# Side-chain replacements in a minibinder against a B30.2/SPRY domain

The target was a B30.2/SPRY domain-containing protein from Sauria.

Target sequence: MLSCTLALSAFTNSAVLCQLNVTLDPDTAHPELVLSEDRKSVREGDTHTRQHLPDNPERFDSDLCVLGCEGFTSGRHCWEVEVGGGESWAVGAARESVGRKGRISRSPEGGIWAVQCWWGGQFRALTDPEAPLPLPRIPSRIRVCLDCDRGQVTFIDAGDETSIFTFPPGPIPGERIRPWLWVGSGAQLILCP

Starting minibinder sequence: MKLLEEYGDYEGKNGKFKFLWFEEDGRQYLMVKFDDGRAFTYEVENRYEFEKLAEIFYKLLKQ

Folding the sequences together gives this model.
């Protein structure tokens, strides 16, 4: 079931944003990652847990990624991700055909639209080349808004409703686009209801 | 030698430093490079190892 939440900006009588109840797809998760039982959170695991996962075709085997179960081909959709801990992570959207095996290109050319935090407060949009985002503080909750019809992905700080970054409109292929999370050392990401 | 990713520059106690993730002869490496020309290179198998090792160096050098 899909649910939509009306969100209003203090500066405008603003856009209606569709908030989805998104879950994570364990069949796509890198072996080092641990998903919660309700499929809402992902964190770095220890080496003992990675030995039990199959090497199926849809599983990322090099990049510390996982996809959301839901995928979209049309319309406007959004979901929220909370940073539960850590300084190395990325949040965004990926096309269904994104590479799973070997190192992937984390850019629109590689089928990924995302923002990244890395050690030292380095926050950037994963454009090509990557673009630094000089924010006064790192967001703790990010809303990812996908407009399949415009070919546009927008990132919003859900704590204060300010815009973080918007990828230029462009052709998103007619293929399915899914939530995408990347989790580095010591990090935890949580999909919000 | 193919550069994969670069992070920095960072201001550390003993000068600026950066991290390079690169590939050479089918092997991947972390390089810690300082503004005085010193560089230290370590082989890594994947992004996870790169991240773990880079975290150690970041904390050591940043103080």
């Amino acid at each position: 079931m899909l649910s939509c939440t009306l969100a209003l900006s203090a500066f405008t009588n603003s856009a209606v944003l569709c908030q989805l109840n998104v879950t994570l797809d364990p069949d796509t998760a890198h072996p080092e990652l641990v998903l919660s039982e309700d499929r809402k959170s992902v964190r770095e695991g220890d080496t003992h847990t990675r030995q039990h996962l199959p090497d199926n075709p849809e599983r990322f085997d090099s990049d510390l990624c996982v996809l959301g179960c839901e995928g979209f081909t049309s319309g406007r959709h959004c979901w929220e991700v909370e940073v539960g801990g850590g300084e190395s992570w990325a949040v965004g959207a990926a096309r269904e055909s994104v590479g799973r095996k070997g190192r992937i290109s984390r850019s629109p050319e590689g089928g990924i639209w995302a923002v990244q935090c890395w050690w030292g407060g380095q926050f950037r949009a994963l454009t090509d080349p990557e673009a630094p985002l000089p924010l006064p503080r790192i967001p703790s909750r990010i809303r990812v808004c996908l407009d399949c019809d415009r070919g546009q992905v927008t990132f919003i700080d859900a704590g204060d409703e300010t815009s973080i970054f918007t990828f230029p409109p462009g052709p998103i292929p007619g293929e399915r686009i899914r939530p995408w999370l990347w989790v580095g050392s010591g990090a935890q990401l949580i999909l919000c209801p | 030698m193919k550069l994969l990713e670069e992070y920095g520059d960072y201001e550390g106690k003993n000068g600026k430093f950066k991290f390079l993730w690169f590939e050479e002869d089918g092997r991947q490496y972390l390089m810690v490079k300082f503004d005085d020309g010193r560089a230290f290179t370590y082989e890594v198998e994947n992004r996870y190892e790169f991240e773990k090792l880079a975290e150690i160096f970041y904390k050591l050098l940043k103080q």

All structures and binding effects described here were predicted by computation and are not experimental findings.

## 1. Glu5Arg

As far as binding the target went, Glu5Arg was predicted to be strongly detrimental. Glu5, in the binder's first strand, had formed a salt bridge with target Arg106, whereas the mutant could not be placed on the target with confidence. Reversing the charge probably turned an attraction into a repulsion.

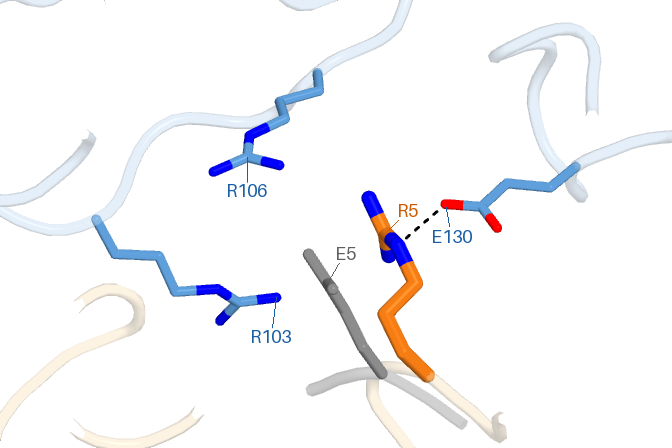
Glu5Arg is shown with the old side chain in gray, the new one in orange, and target Arg103, Arg106 and Glu130 in blue. In every panel, a dashed line is a polar contact in that particular model; the text follows the consensus of the predictions, so the two can differ.

## 2. Gly8Ala

For Gly8Ala, the predicted binding verdict was favorable. Gly8, in a binder loop, had only grazed target Gln122, while Ala8 made a backbone hydrogen bond to it. Alanine allows fewer backbone conformations than glycine, so it may have steadied the loop in a shape suited to that bond. The replacement was carried forward.

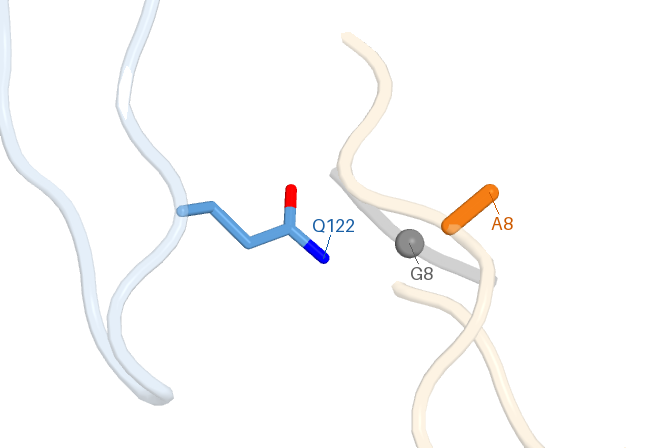
Gly8Ala is shown with target Gln122.

## 3. Ala8Leu

With Ala8Leu, interaction with the target was expected to be about the same as for the best design so far. Leu8 kept the backbone hydrogen bond to target Gln122, and its larger side chain added no contact. This suggested that backbone shape mattered more here than side-chain size. Alanine stayed.

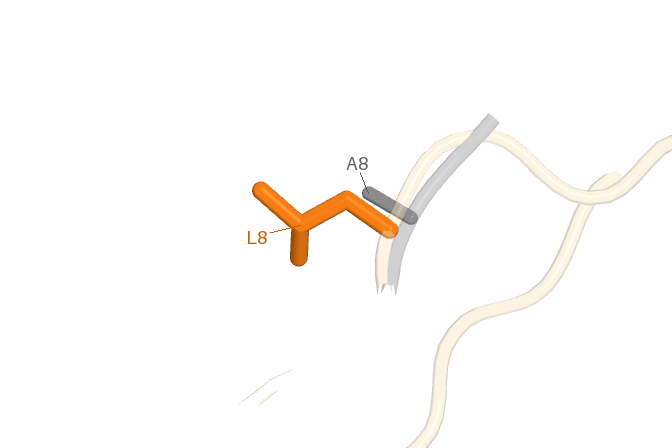
Ala8Leu is shown with no target residue close enough to be drawn.

## 4. Lys2Trp

Carrying Lys2Trp, the modelled complex appeared about as stable as the best design so far. Lys2, in the binder's first strand, had sat near the similarly charged target Arg103. Tryptophan removed that pairing but found no lasting contact of its own. Elsewhere, binder Tyr48 gained packing against target Glu44, and binder Glu55 against target Ser185, without a net benefit. Lysine was retained.

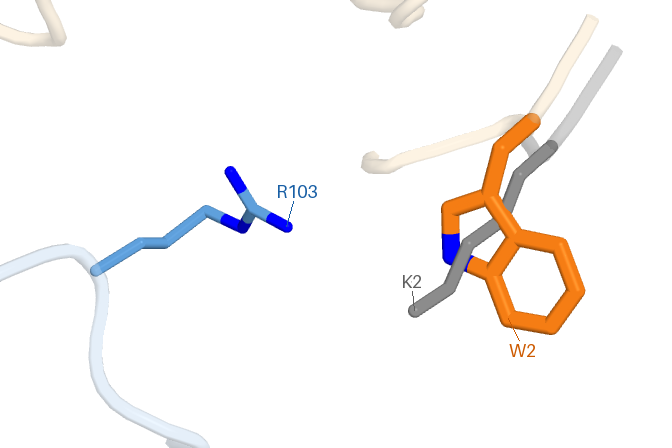
Lys2Trp is shown with target Arg103.

## 5. Lys2Gln

Following Lys2Gln, predicted affinity was maintained relative to the best design so far. Glutamine also removed the positive charge near target Arg103 and made no persistent target contact, although binder Glu23 gained a salt bridge to that arginine. Since neither an aromatic nor a small polar group helped, the repulsion from Lys2 probably cost little. Lysine again stayed.

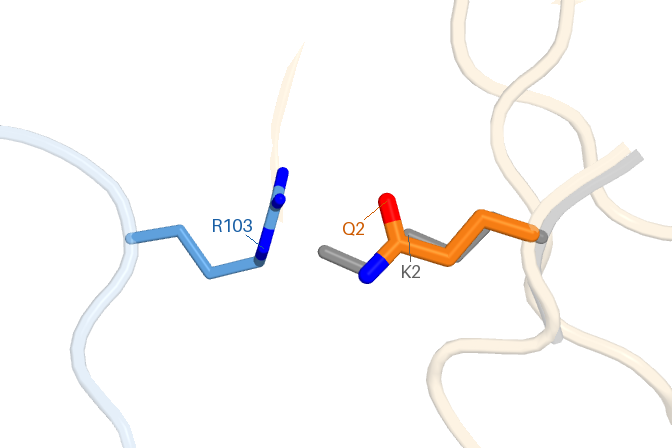
Lys2Gln is shown with target Arg103.

## 6. Leu4Gln

In terms of predicted binding, Leu4Gln was neutral. Leu4, in the binder's first strand, had rested against target Arg103, and glutamine kept that packing while adding a hydrogen bond. Other contacts were traded: binder Arg47 gained packing on target Leu64, for example, while binder Glu51 lost it on target Trp118. An exposed hydrogen bond competes with water, which may explain the lack of gain. Leucine was kept.

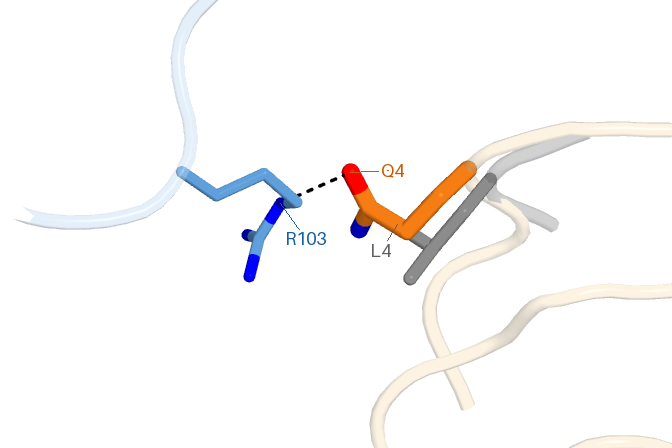
Leu4Gln is shown with target Arg103.

## 7. Tyr7Val

For Tyr7Val, the computed binding verdict was highly unfavorable. Tyr7, in the binder's first strand, had hydrogen-bonded to target Gln116 and lain against target Trp118 and Arg124. With valine, no reliable bound arrangement emerged. Valine suits a strand, but it lacks both the broad ring and the hydroxyl, so it probably could not replace those contacts.

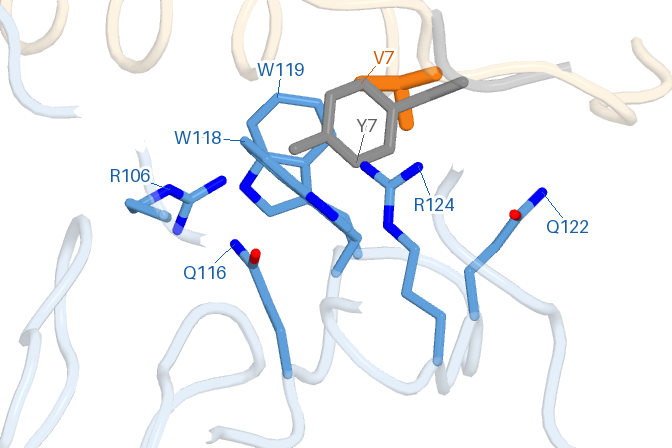
Tyr7Val is shown with target Arg106, Gln116, Trp118, Trp119, Gln122 and Arg124.

## 8. Tyr7Asp

With Tyr7Asp, interaction with the target was predicted to be heavily disfavored. Once more the binder had no dependable placement. A negative charge might seem a good match for target Arg124, but aspartate is short and offers little surface to target Trp118. Together, the two mutants suggested a need for tyrosine's reach and aromatic face, and Tyr7 remained.

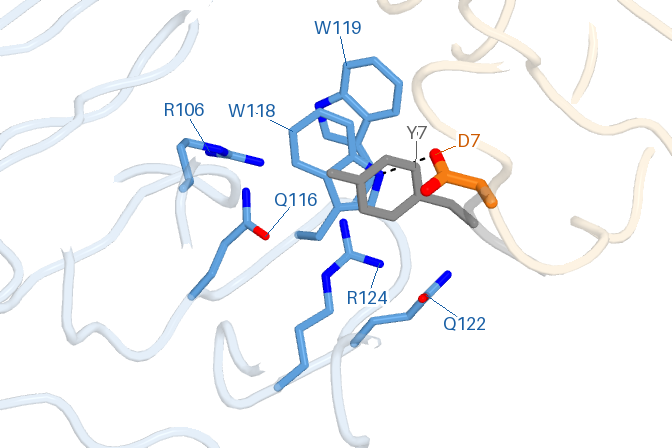
Tyr7Asp is shown with target Arg106, Gln116, Trp118, Trp119, Gln122 and Arg124.

## 9. Lys52Tyr

Carrying Lys52Tyr, the modelled complex appeared less stable than the best design so far. Lys52, on the binder's helix, had made a salt bridge to target Glu44 and a hydrogen bond to target Ser185. Tyrosine held no consistent contact with the target. A flexible, positive side chain seemed better suited to this acidic spot, and lysine was retained.

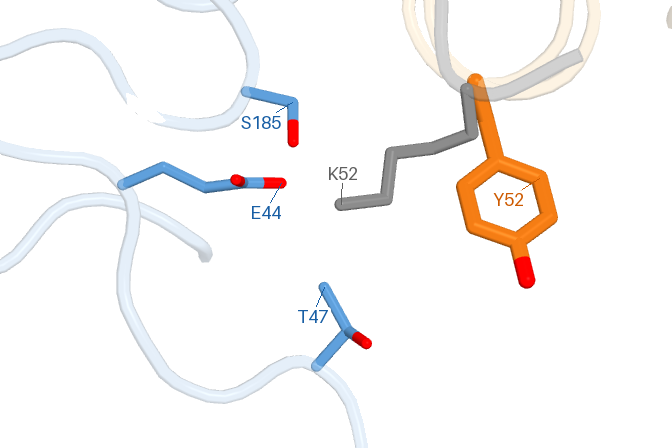
Lys52Tyr is shown with target Glu44, Thr47 and Ser185.

## 10. Phe19Leu

Following Phe19Leu, predicted affinity decreased relative to the best design so far. Phe19, in the binder's second strand, had touched target Trp118, but leucine made no sustained target contact. A salt bridge between binder Glu23 and target Arg103 appeared without making up the loss. The smaller side chain probably left Trp118 less well covered, and phenylalanine stayed.

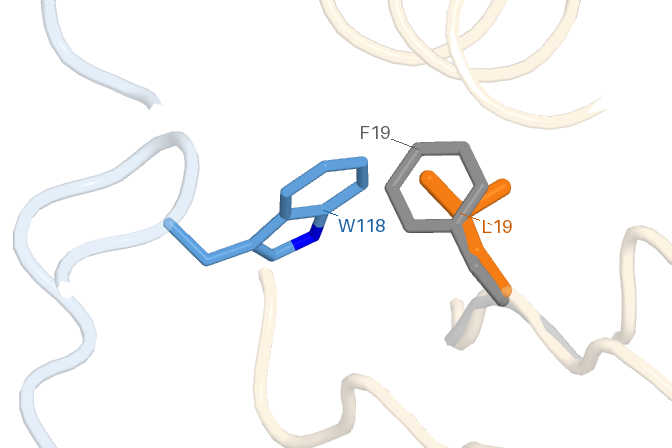
Phe19Leu is shown with target Trp118.

## 11. Glu55Leu

As far as binding went, Glu55Leu was predicted to be beneficial. Glu55, on the binder's helix, had packed against target Trp119 and hydrogen-bonded to target Ser185. Leucine kept only the packing. A nonpolar side chain probably suited the tryptophan ring better than a carboxylate, which is costly to shield from water.

Other changes may have contributed. Binder Tyr10 gained a hydrogen bond to target Gln122, and binder Glu23 a salt bridge to target Arg103. Binder Glu51 shifted its packing from target Trp182 to Gly184, while binder Lys59 lost contact with target Trp119. Leu55 joined Ala8 in the best design so far.

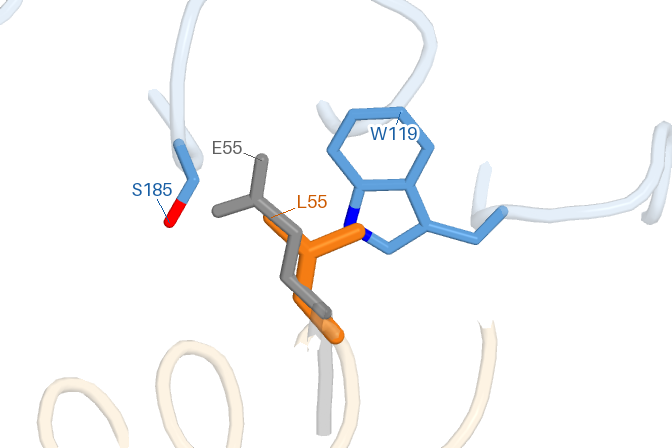
Glu55Leu is shown with target Trp119 and Ser185.

## 12. Glu5Val

For Glu5Val, the predicted binding verdict was strongly unfavorable. Binder Glu5 had paired with target Arg106 while lying near the similarly charged target Glu130. Valine only brushed target Arg124 and Glu130, and the binder shifted on the target. Binder Leu4 left target Arg103, and binder Tyr7 lost its hydrogen bond to target Gln116. New contacts, including a salt bridge from binder Arg47 to target Glu130, did not compensate. Glu5 was kept, its salt bridge apparently helping to hold the strand in place.

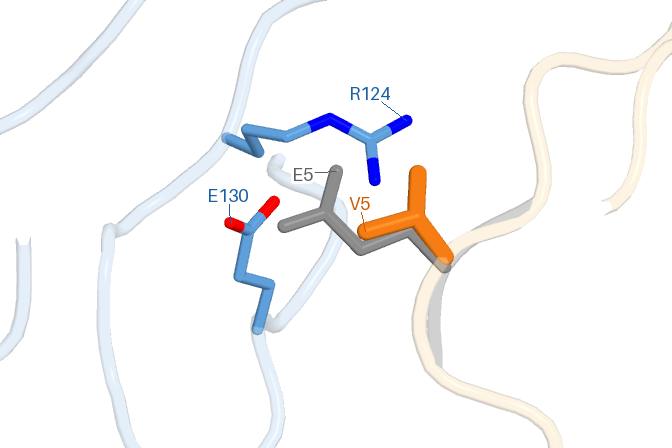
Glu5Val is shown with target Arg124 and Glu130, with the old binder laid onto the new pose.

## 13. Tyr48Arg

With Tyr48Arg, interaction with the target was expected to be favored over that of the best design so far. Tyr48, on the binder's helix, had hydrogen-bonded to target Glu44 and packed against target Leu64. Arginine kept the Leu64 contact, added packing on target Glu32, and formed salt bridges with both Glu32 and Glu44. Its long stem and charged tip seemed to match this mix of nonpolar and acidic surface. Although binder Lys52 lost its hydrogen bond to target Ser185, Arg48 was carried forward.

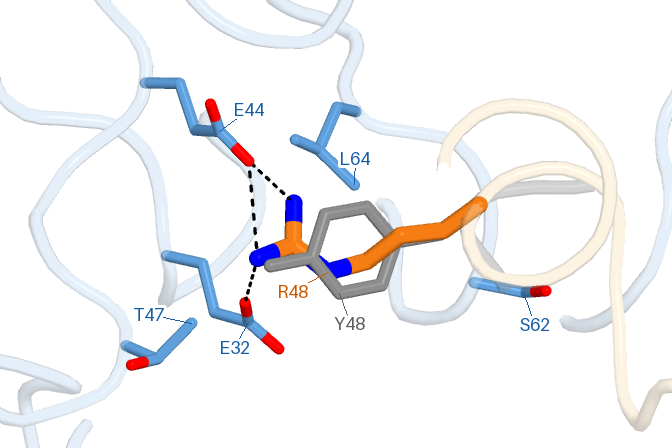
Tyr48Arg is shown with target Glu32, Glu44, Thr47, Ser62 and Leu64.

## 14. Arg47Ser

Carrying Arg47Ser, the modelled complex appeared far less stable than the best design so far. Arg47, on the binder's helix, had formed a salt bridge with target Asp63 and a hydrogen bond to the backbone of target Ile104. It had also packed against target Trp182 and, despite their shared charge, Arg106. Serine made only glancing contact with target Ser62 and Asp63, and binder Glu23 lost its salt bridge to target Arg103. Both length and charge probably mattered, so arginine stayed.

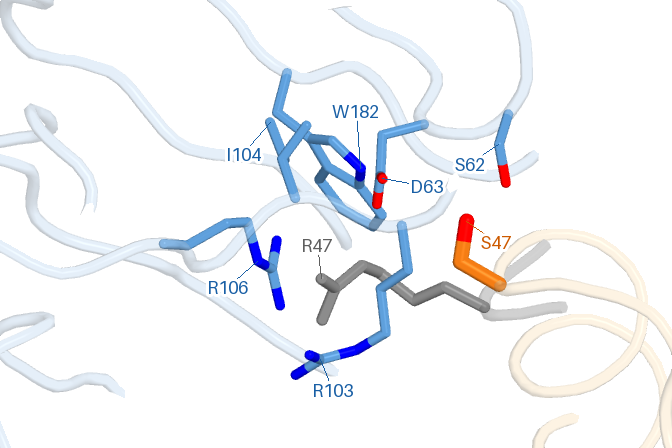
Arg47Ser is shown with target Ser62, Asp63, Arg103, Ile104, Arg106 and Trp182.

## 15. Glu51Met

Following Glu51Met, predicted affinity fell sharply relative to the best design so far. Glu51, on the binder's helix, had hydrogen-bonded to target Ser88, Trp119 and Ser185, including the Ser185 backbone. Methionine packed against target Trp118 and Trp182 but made none of those bonds. Binder Arg47 also lost its packing on Trp182, and binder Arg48 came near the similarly charged target Arg50. Unlike at position 55, the carboxylate here seemed to be well supplied with polar partners, and it was retained.

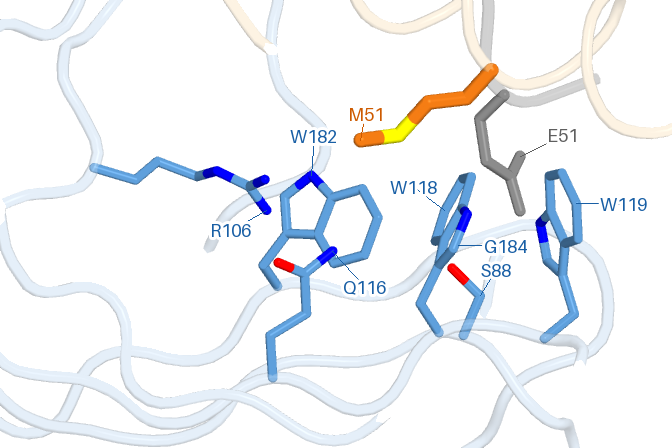
Glu51Met is shown with target Ser88, Arg106, Gln116, Trp118, Trp119, Trp182 and Gly184.

## 16. Glu5Val

Made in the design now containing Arg48, Glu5Val was predicted to be strongly detrimental to binding. Valine again gave up the salt bridge to target Arg106 and scarcely reached target Arg124 and Glu130. Binder Arg47 lost its bonds to target Asp63 and Ile104, and binder Tyr10 its packing on target Trp119. The gain from Arg48 apparently could not replace the charge pair, so Glu5 remained.

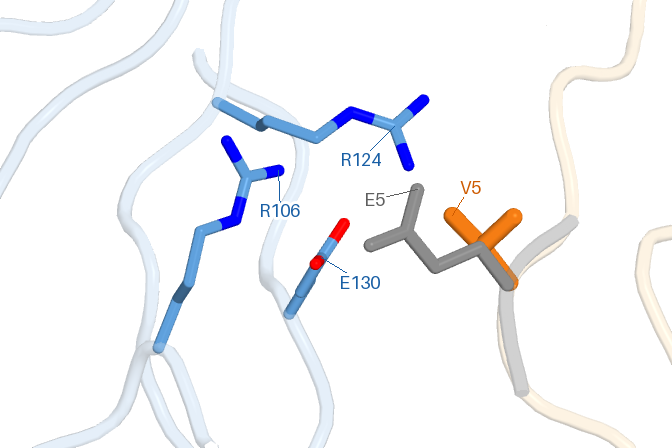
Glu5Val is shown with target Arg106, Arg124 and Glu130.

## What the predictions favored

The best design overall combined Gly8Ala, Tyr48Arg and Glu55Leu. It was predicted to bind far better than the starting design, and its interface was modelled with confidence.

Final sequence: MKLLEEYADYEGKNGKFKFLWFEEDGRQYLMVKFDDGRAFTYEVENRREFEKLALIFYKLLKQ

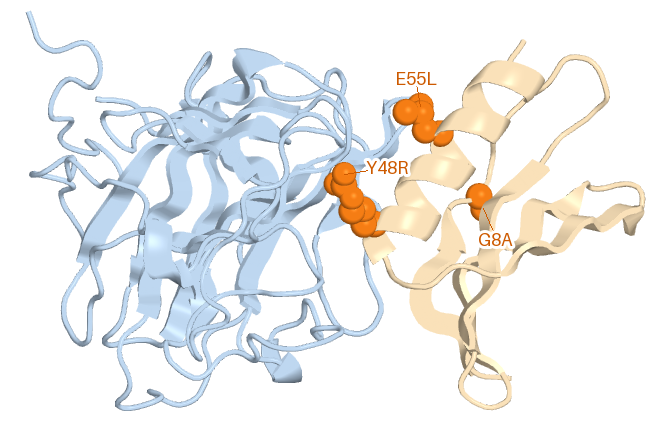
The final complex is shown with the target in pale blue, the binder in pale orange, and side chains that differ from the start as orange spheres.

The predictions favored matched charges: binder Glu5 against target Arg106, binder Arg47 against target Asp63, and binder Arg48 between target Glu32 and Glu44. Around target Trp118 and Trp119, they favored an aromatic Tyr7, a nonpolar Leu55 and a hydrogen-bonding Glu51 on the binder. Alanine at binder position 8 was enough to support the backbone bond to target Gln122, while positions 2 and 4 tolerated the replacements tried.

The modelled results argued against removing or reversing the charge at binder position 5, shortening Tyr7 or Arg47, or making Glu51 nonpolar. They also favored keeping Phe19 and Lys52, although neither held a steady target contact in the final model.